Biochemist: The target is the Spo0E like sporulation regulatory protein from Priestia koreensis, and the binder is a nanobody. Residues are numbered sequentially along each chain.
Target sequence: MKLENYQVVRGLEDSYCMSRRELVEKIEETREHMIRLGLEEGLVSNNTIVVSQILDQLLNKLDKISLEH
Starting binder, our first reference: QVQLVESGGGLVQAGGSLRLSCAASGYTDSISFMGWFRQAPGKEREGVAAMSVGGSITLYADSVKGRFTISRDKGKNTVYLQMDSLKPEDTATYYCAAGIYRRGAGISGHWGQGTQVTVSS

A model of the two together, with the target as the first chain:
């Protein structure tokens, strides 16, 4: 909920408000949402799959931040 | 391939307790979470409880909160479901499940064969 607003704050540009810590927090929240949807709607329900793809994108971003230093 | 083996089901009177176990074996490195689902005759399978492999995330269906507890062995891919204060409506086949998530490969699910829990009134 609140963390989605943080990602929108990307308009602060190059301030690095999207710190590694904040990205890790969003990754863990997204992982929890994936597990919750799996439990509530089915392990391979459409919504569970969509959230797994969002998790992919966040993990890719974490790798890019790590490489950029 | 992942194999899941459940045990601990049985017949119990209302108000009683049972503990289910599920051991995962095979290619378990990609297991992201494990959990329990149940299905009563003529009904759709429903999620009961789930736990991330690291243990930091634990989730329950509203119908079992405060009565059921999911837990795991340290260092093993074995999860348990402690079921207390059992009611006749908890009667179902209980399935262990593992969610497999790998980045770029998507998510898939694996299921055990199920163990019967029967709660008599």

Structural biologist: The structures are computed, and so is the direction of every binding change; no measurement has confirmed any of it.

Biochemist: Step 1 combines A97→G, Y101→A and I107→V, all in CDR3. In the reference, A97 only grazes the target's L43. Y101 lies against the target's M34, S52, L55 and L59 and hydrogen-bonds to D56, both side chain and backbone. I107 touches M34, T48, I49 and S52. What happens to binding if we go with all three?

Structural biologist: Binding is predicted to get weaker, so the reference stands. A101 keeps only M34 and L55 and loses both hydrogen bonds, while V107 keeps I49 and S52. Alanine has neither tyrosine's ring nor its hydroxyl, which probably hurts, though the three edits can't be separated here.

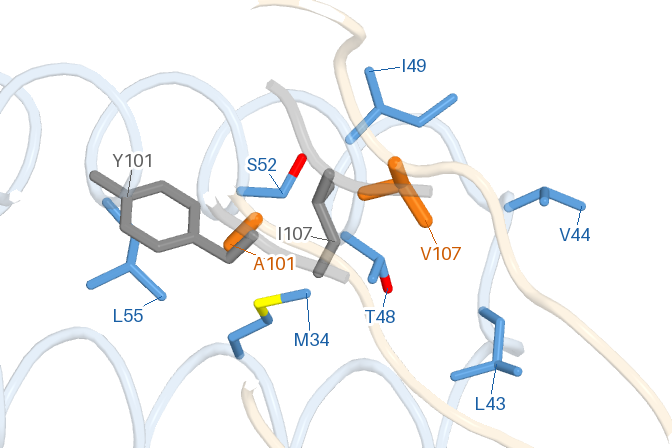
Close-up of Y101→A and I107→V, with the old side chains in gray, the new ones in orange and the target's M34, L43, V44, T48, I49, S52 and L55 in blue. These views use one predicted model apiece and draw its polar contacts as dashes; the discussion ignores those that don't recur across predictions.

Biochemist: Step 2 pairs I57→G in CDR2 with R102→V in CDR3. I57 rests on the target's E32 and I35; R102 makes only marginal contact with D56. Does this pair bring about stronger binding than the reference?

Structural biologist: No, binding is predicted to weaken, and the pair is dropped. The model doesn't settle on a reliable pose, so there are no new contacts to read. Glycine has no side chain to cover I35, which may be part of the cause, but R102→V could contribute too.

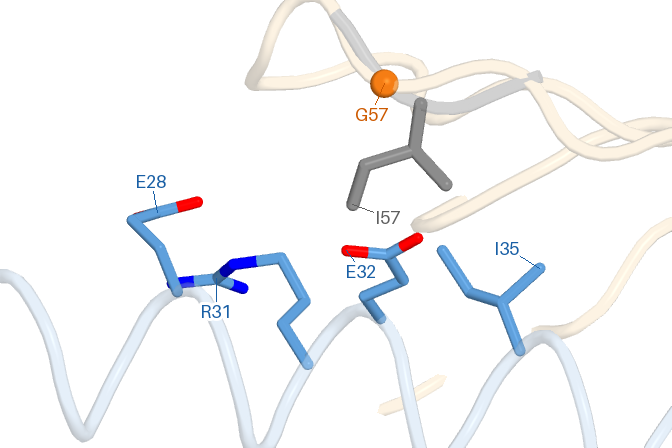
Close-up of I57→G beside the target's E28, R31, E32 and I35.

Biochemist: Step 3 is G104→H in CDR3. G104 offers a backbone hydrogen bond to the target's D56. My supervisor wants this checked: is the G104→H version a better binder than the reference?

Structural biologist: No, they're predicted to be on par, and the reference is unchanged. H104 keeps the backbone bond, lies against D56 and adds a hydrogen bond to N60. The contacts alone would suggest a gain, so they don't explain the flat result.

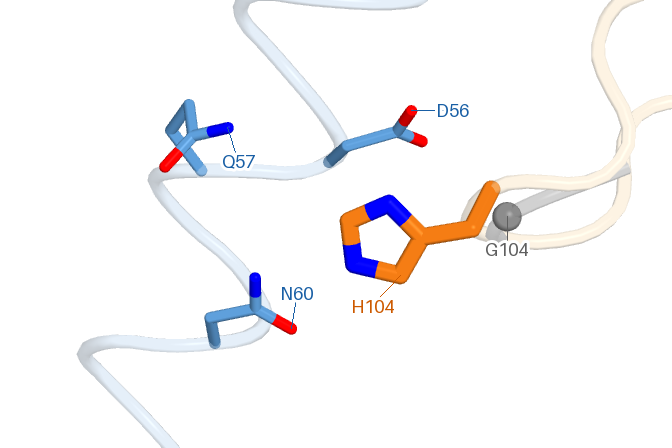
Close-up of G104→H beside the target's D56, Q57 and N60.

Biochemist: Step 4 takes I57→P, G104→S and I107→V together. The old contacts are familiar: I57 on E32 and I35, G104's backbone bond to D56, and I107 against M34, T48, I49 and S52. Describe the change in predicted affinity.

Structural biologist: Predicted affinity falls, so none of the three is kept. P57 still meets E32 but loses I35, V107 loses M34, and S104 preserves the backbone bond. The lost nonpolar contacts with I35 and M34 are a plausible cause, but the contributions can't be divided.

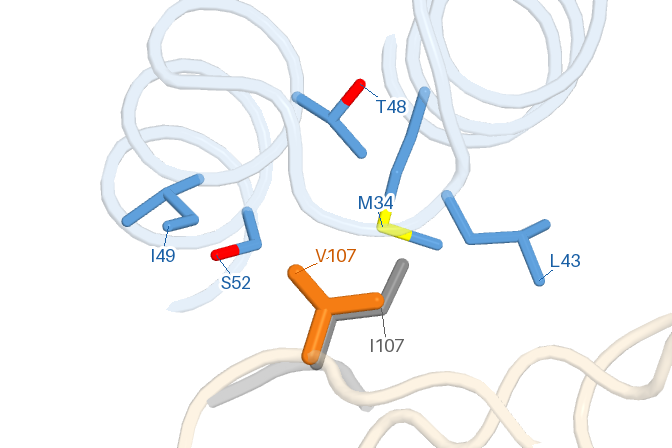
Close-up of I107→V beside the target's M34, L43, T48, I49 and S52.

Biochemist: Step 5 tests position 57 by itself with I57→N, again replacing the side chain that rests on E32 and I35. Say what it does to the interaction with the target.

Structural biologist: It is predicted to loosen the interaction severely, and the reference stays. No trustworthy pose emerges, so the new contacts are unknown. With only one edit, though, the loss belongs to this position. Asparagine is polar, probably a poor substitute for a greasy side chain next to I35.

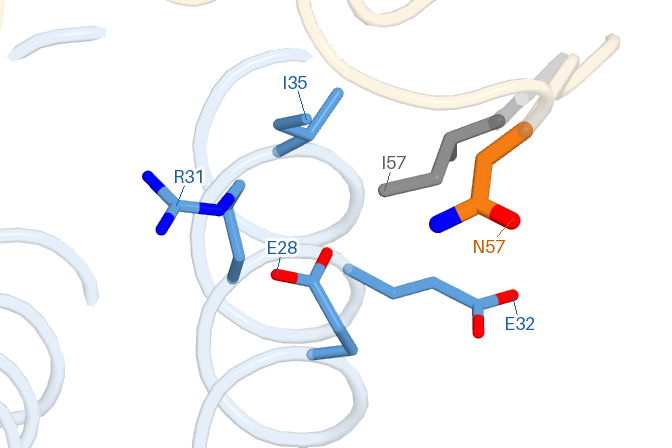
Close-up of I57→N beside the target's E28, R31, E32 and I35.

Biochemist: Step 6 joins A50→V and I57→H in CDR2 with Y101→W in CDR3. A50 sits on the target's L39, I57 on E32 and I35, and Y101 on M34, S52, L55 and L59, with its hydrogen bonds to D56. Does the combination impair binding?

Structural biologist: Yes, binding is predicted to be badly impaired, and the combination goes no further. The pose is again too uncertain to read. Tryptophan keeps an aromatic surface but lacks tyrosine's hydroxyl, which may matter beside D56. Still, any of the three edits could be responsible.

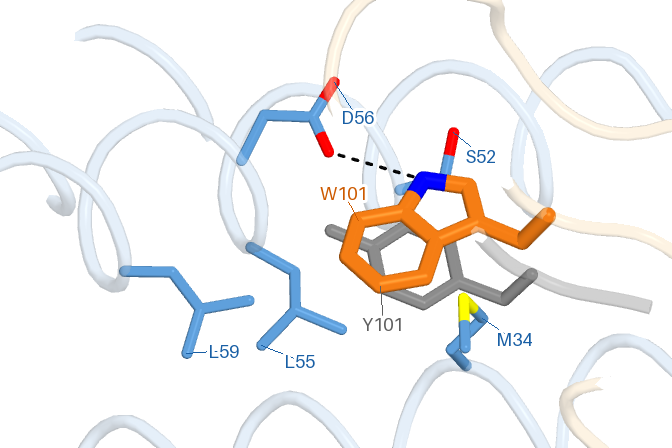
Close-up of Y101→W beside the target's M34, S52, L55, D56 and L59.

Biochemist: Step 7 installs three large aromatics: S32→W and F33→W in CDR1, and G109→F in CDR3. S32 has slight contact with the target's R31 and M34, F33 covers I35 and L43, and G109 just reaches L43 and V44. What happens to binding if we go with these?

Structural biologist: It is predicted to get weaker, so the reference holds. There is no dependable pose to interpret. So much added bulk may crowd the interface, but the result doesn't say which aromatic is at fault, and it doesn't condemn W33 on its own.

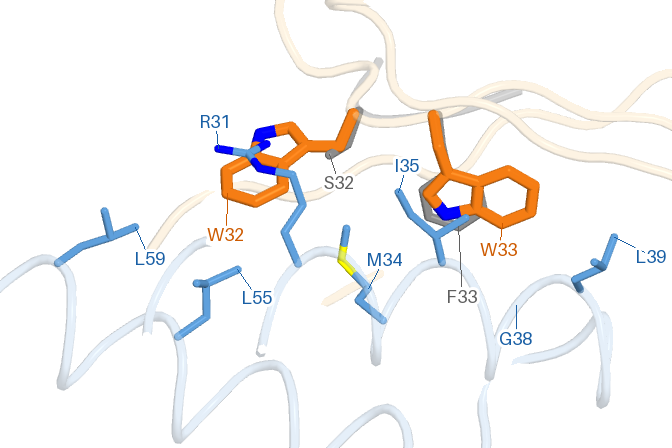
Close-up of S32→W and F33→W beside the target's R31, M34, I35, G38, L39, L55 and L59.

Biochemist: Step 8 is S52→M in CDR2. This is the binder's S52, not the target's, and it makes only slight contact with the target's I35. Does S52→M bring about stronger binding than the reference?

Structural biologist: Yes, stronger binding is predicted, and this version becomes the new reference. M52 now lies along the target's R31, E32 and I35. Its long nonpolar side chain probably covers I35 in a way that short serine can't. Nearby, the backbones of S32 and V53 gain hydrogen bonds to R31, while R103 loses one to the backbone of the target's L59.

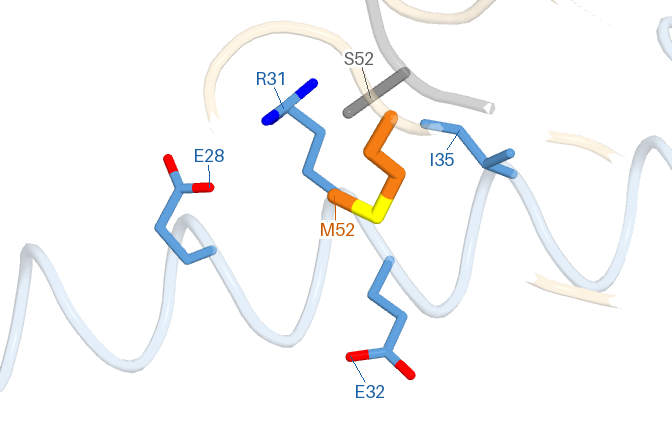
Close-up of S52→M beside the target's E28, R31, E32 and I35.

Biochemist: Step 9 is G99→Q in CDR3, built on M52. G99 has no steady contact with the target. The supervisor's question again: is this a better binder than the reference?

Structural biologist: Yes, it's predicted to be the better binder, and Q99 is carried forward. Its side chain hydrogen-bonds to the backbone of the target's L43, where glycine had no side chain to offer. That new bond is the likeliest reason, although contacts shift elsewhere too: F33 reaches G38, while R103 loses a hydrogen bond to N60.

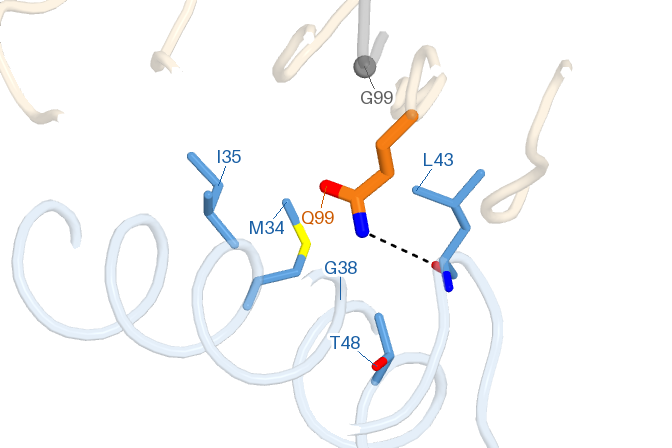
Close-up of G99→Q beside the target's M34, I35, G38, L43 and T48.

Biochemist: Step 10 pairs A97→Q with Y101→R, both in CDR3. A97 now sits against L43. Y101 covers M34, S52, L55 and L59 and hydrogen-bonds to the D56 side chain. Describe the change in predicted affinity.

Structural biologist: Predicted affinity falls sharply, and the reference is kept. R101 forms a salt bridge with D56 but gives up the rest of tyrosine's surface. Q97 stays on L43 and adds a hydrogen bond to its backbone. The new charge pairing apparently doesn't repay the lost nonpolar contact, though A97→Q may share the blame.

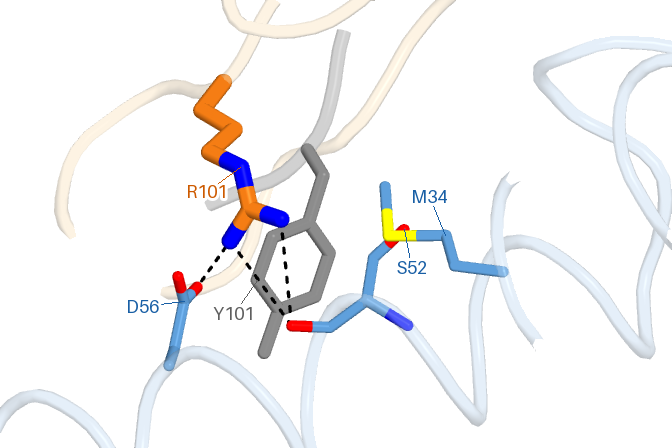
Close-up of Y101→R, with the old binder laid onto the new pose, beside the target's M34, S52 and D56.

Biochemist: Step 11 is L59→I in CDR2. The binder's L59 lies on the target's I35 and R36. Say what the edit does to the interaction.

Structural biologist: Nothing notable; the interaction is predicted to hold, and the reference remains as it was. I59 keeps I35 and R36 and also touches L39. Leucine and isoleucine are similar in size and equally greasy, which fits the flat result.

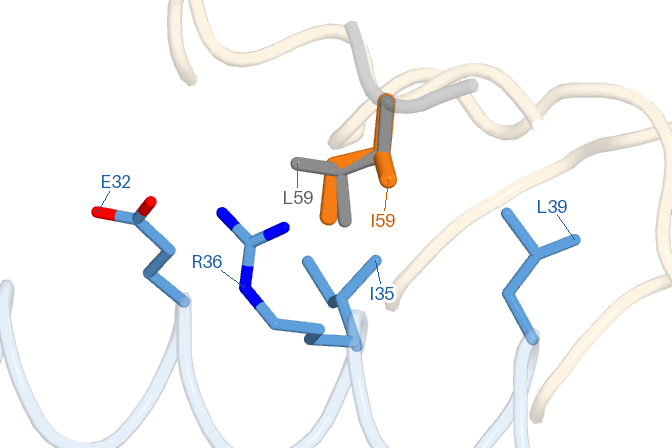
Close-up of L59→I beside the target's E32, I35, R36 and L39.

Biochemist: Step 12 combines G54→N in CDR2 with Y101→F and G109→I in CDR3. G54 is only marginally in contact with R31, and G109 likewise with L43 and V44. Y101 has its usual nonpolar neighbors and the hydrogen bond to D56. Does this set impair binding?

Structural biologist: Yes, heavily, according to the prediction, so the set is discarded. No pose is reliable enough to show new contacts. Phenylalanine keeps the ring but loses the hydroxyl that bonds to D56, a reasonable suspect. The other two edits prevent a firm verdict.

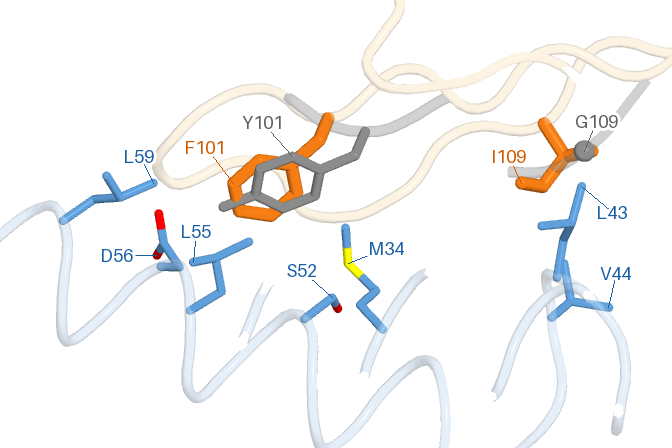
Close-up of Y101→F and G109→I beside the target's M34, L43, V44, S52, L55, D56 and L59.

Biochemist: Step 13 is F33→W in CDR1 with G104→N and I107→V in CDR3. F33 covers I35, G38 and L43, G104 gives its backbone bond to D56, and I107 touches M34, I49 and S52. What happens to binding if we go with this trio?

Structural biologist: It is predicted to improve, and all three edits enter the reference. W33 holds the same neighbors as F33. N104 keeps the backbone bond, lies against D56 and hydrogen-bonds to N60. V107 now touches T48 and I49. N104's polar contacts may help, but H104 made similar ones without a gain, so the credit stays with the trio.

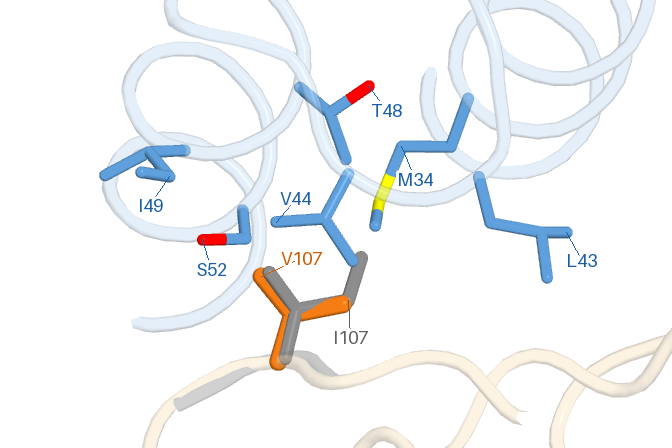
Close-up of I107→V beside the target's M34, L43, V44, T48, I49 and S52.

Biochemist: Step 14 returns to L59→I, now in the updated reference, where the binder's L59 touches E32, I35 and R36. Does it bring about stronger binding this time?

Structural biologist: No; predicted binding matches the reference, which keeps L59. I59 trades E32 for L39 and holds I35 and R36. As before, one greasy side chain replaces another of similar size, so a neutral outcome is unsurprising.

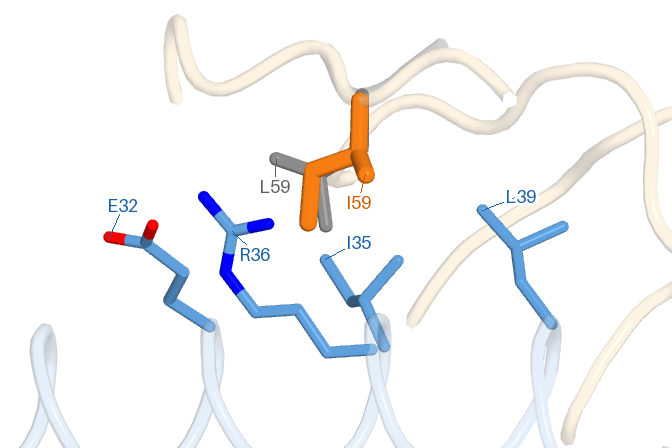
Close-up of L59→I in the updated reference, beside the target's E32, I35, R36 and L39.

Biochemist: Step 15 trims two side chains: L59→A in CDR2 and A97→G in CDR3. L59 touches E32, I35 and R36, and A97 sits on L43. For my supervisor's list: is the trimmed version a better binder than the reference?

Structural biologist: No, they're predicted to be on par, and the trimmed version isn't adopted. A59 retains only R36, and G97 has just a trace of contact with L43. I57 does pick up I35, which may partly compensate for the loss at 59. Neither trimmed side chain appears critical in this setting.

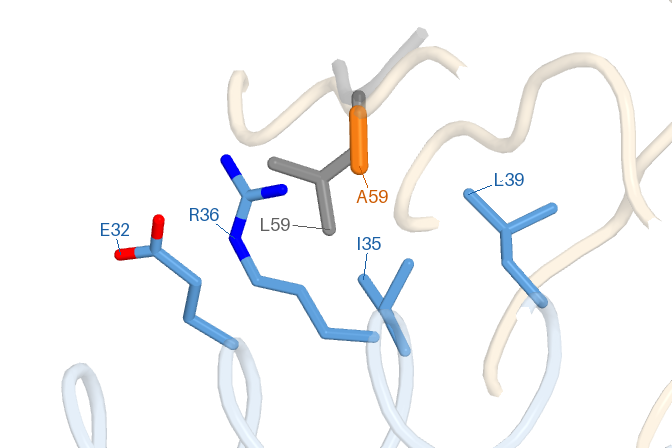
Close-up of L59→A beside the target's E32, I35, R36 and L39.

Biochemist: Step 16 is S108→D in CDR3. S108 makes only fleeting contact with the target's V44. Describe the change in predicted affinity.

Structural biologist: Predicted affinity holds steady, and the reference keeps S108. D108 has the same slight contact with V44. The added negative charge finds no partner on the target, which fits the lack of any gain.

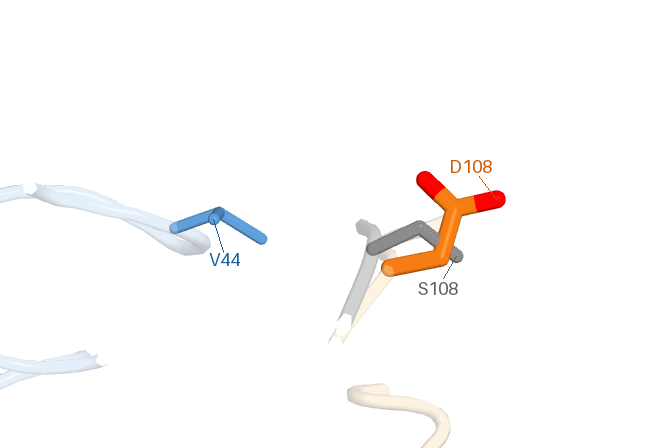
Close-up of S108→D beside the target's V44.

Biochemist: Step 17 is W33→I in CDR1. W33 covers the target's I35, G38 and L43. Say what the edit does to the interaction.

Structural biologist: It is predicted to loosen it, so W33 stays. I33 keeps I35 but loses G38 and L43. Isoleucine is greasy too, but it is smaller and not aromatic, so it probably can't cover the same surface. A50 and I57 both gain contact with I35, evidently without making up the difference.

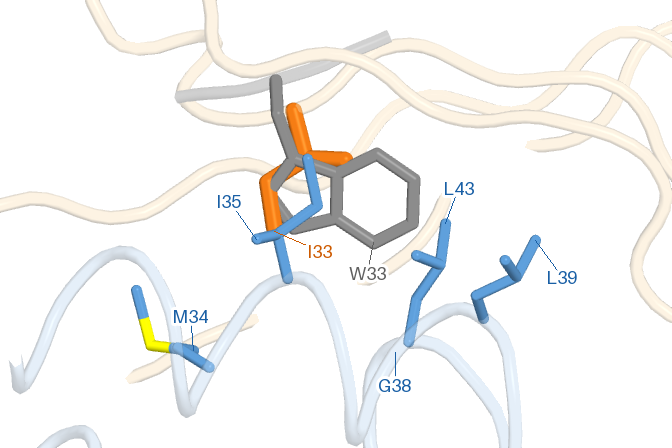
Close-up of W33→I beside the target's M34, I35, G38, L39 and L43.

Biochemist: Step 18 pairs Q99→L with I100→T, both in CDR3. Q99's side chain hydrogen-bonds to the backbone of L43; I100 has no steady contact. Does the pair impair binding?

Structural biologist: No, it is predicted to improve binding, and both edits join the reference. L99 gives up the hydrogen bond but lies against M34 and L43, while T100 still has no steady contact. A greasy side chain probably suits those two nonpolar residues, though I100→T can't be excluded as a contributor.

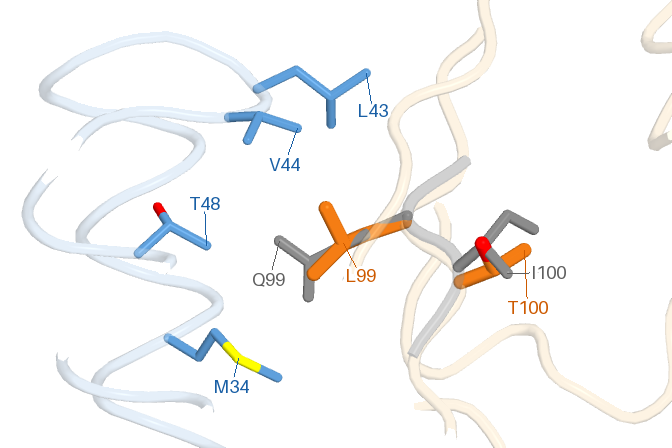
Close-up of Q99→L and I100→T beside the target's M34, L43, V44 and T48.

Biochemist: Step 19 is W33→V, at the position that covers I35, G38 and L43. What happens to binding if we go with it?

Structural biologist: Binding is predicted to get much weaker, and the reference keeps W33. V33 retains only I35, and A50 also loses L39. Valine is smaller still than isoleucine, so the likely problem is again too little side chain to cover this surface.

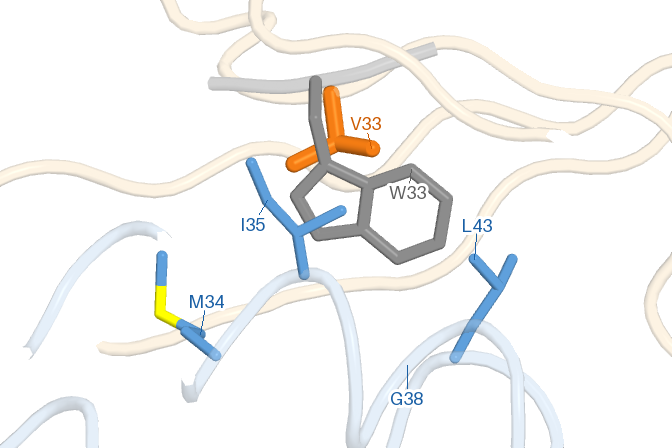
Close-up of W33→V beside the target's M34, I35, G38 and L43.

Biochemist: Which design is the overall best, then?

Structural biologist: The one from step 18. It differs from the start by F33→W, S52→M, G99→L, I100→T, G104→N and I107→V, and its predicted binding is far stronger than the starting binder's.
Final binder: QVQLVESGGGLVQAGGSLRLSCAASGYTDSISWMGWFRQAPGKEREGVAAMMVGGSITLYADSVKGRFTISRDKGKNTVYLQMDSLKPEDTATYYCAALTYRRNAGVSGHWGQGTQVTVSS

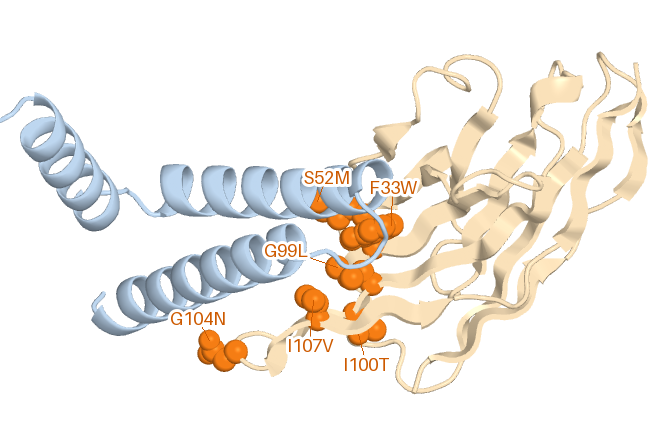
The whole final complex, with the target in pale blue, the binder in pale orange and the side chains that differ from the start as orange spheres.

Biochemist: So what does this target want from a binder?

Structural biologist: The predictions favor broad nonpolar cover over its I35, G38, L39 and L43, with polar contacts around D56. At 33, they favor a large aromatic: isoleucine and valine each weaken binding when tested alone. At 52, a long nonpolar methionine beats serine, also in isolation. At 57, keep isoleucine. Asparagine alone is very costly, and glycine, proline and histidine appear only in weakened combinations.

Biochemist: And CDR3?

Structural biologist: Keep Y101, which pairs a ring for M34, L55 and L59 with a hydroxyl for D56. Alanine, tryptophan, arginine and phenylalanine all come with losses, though never tested alone. At 99, glutamine improves on glycine, and leucine does better still, if I100→T isn't the reason. At 104, the backbone bond to D56 survives every substitution with a readable pose. Asparagine is a reasonable choice there, but its own benefit is unproven. R103 forms a salt bridge with D63 and was never varied, so keeping it is the cautious option.

Biochemist: Where is there freedom, and what should be avoided?

Structural biologist: The binder's L59 tolerates isoleucine and, alongside A97→G, even alanine. S108 accepts aspartate without benefit. I107→V occurs in both weaker and stronger combinations, so its own effect is open. Avoid small or polar replacements at the nonpolar core positions, and don't expect a new salt bridge to repay lost nonpolar cover. Be wary of bulk at G109 as well: phenylalanine and isoleucine both appear there in weakened sets, although neither was isolated.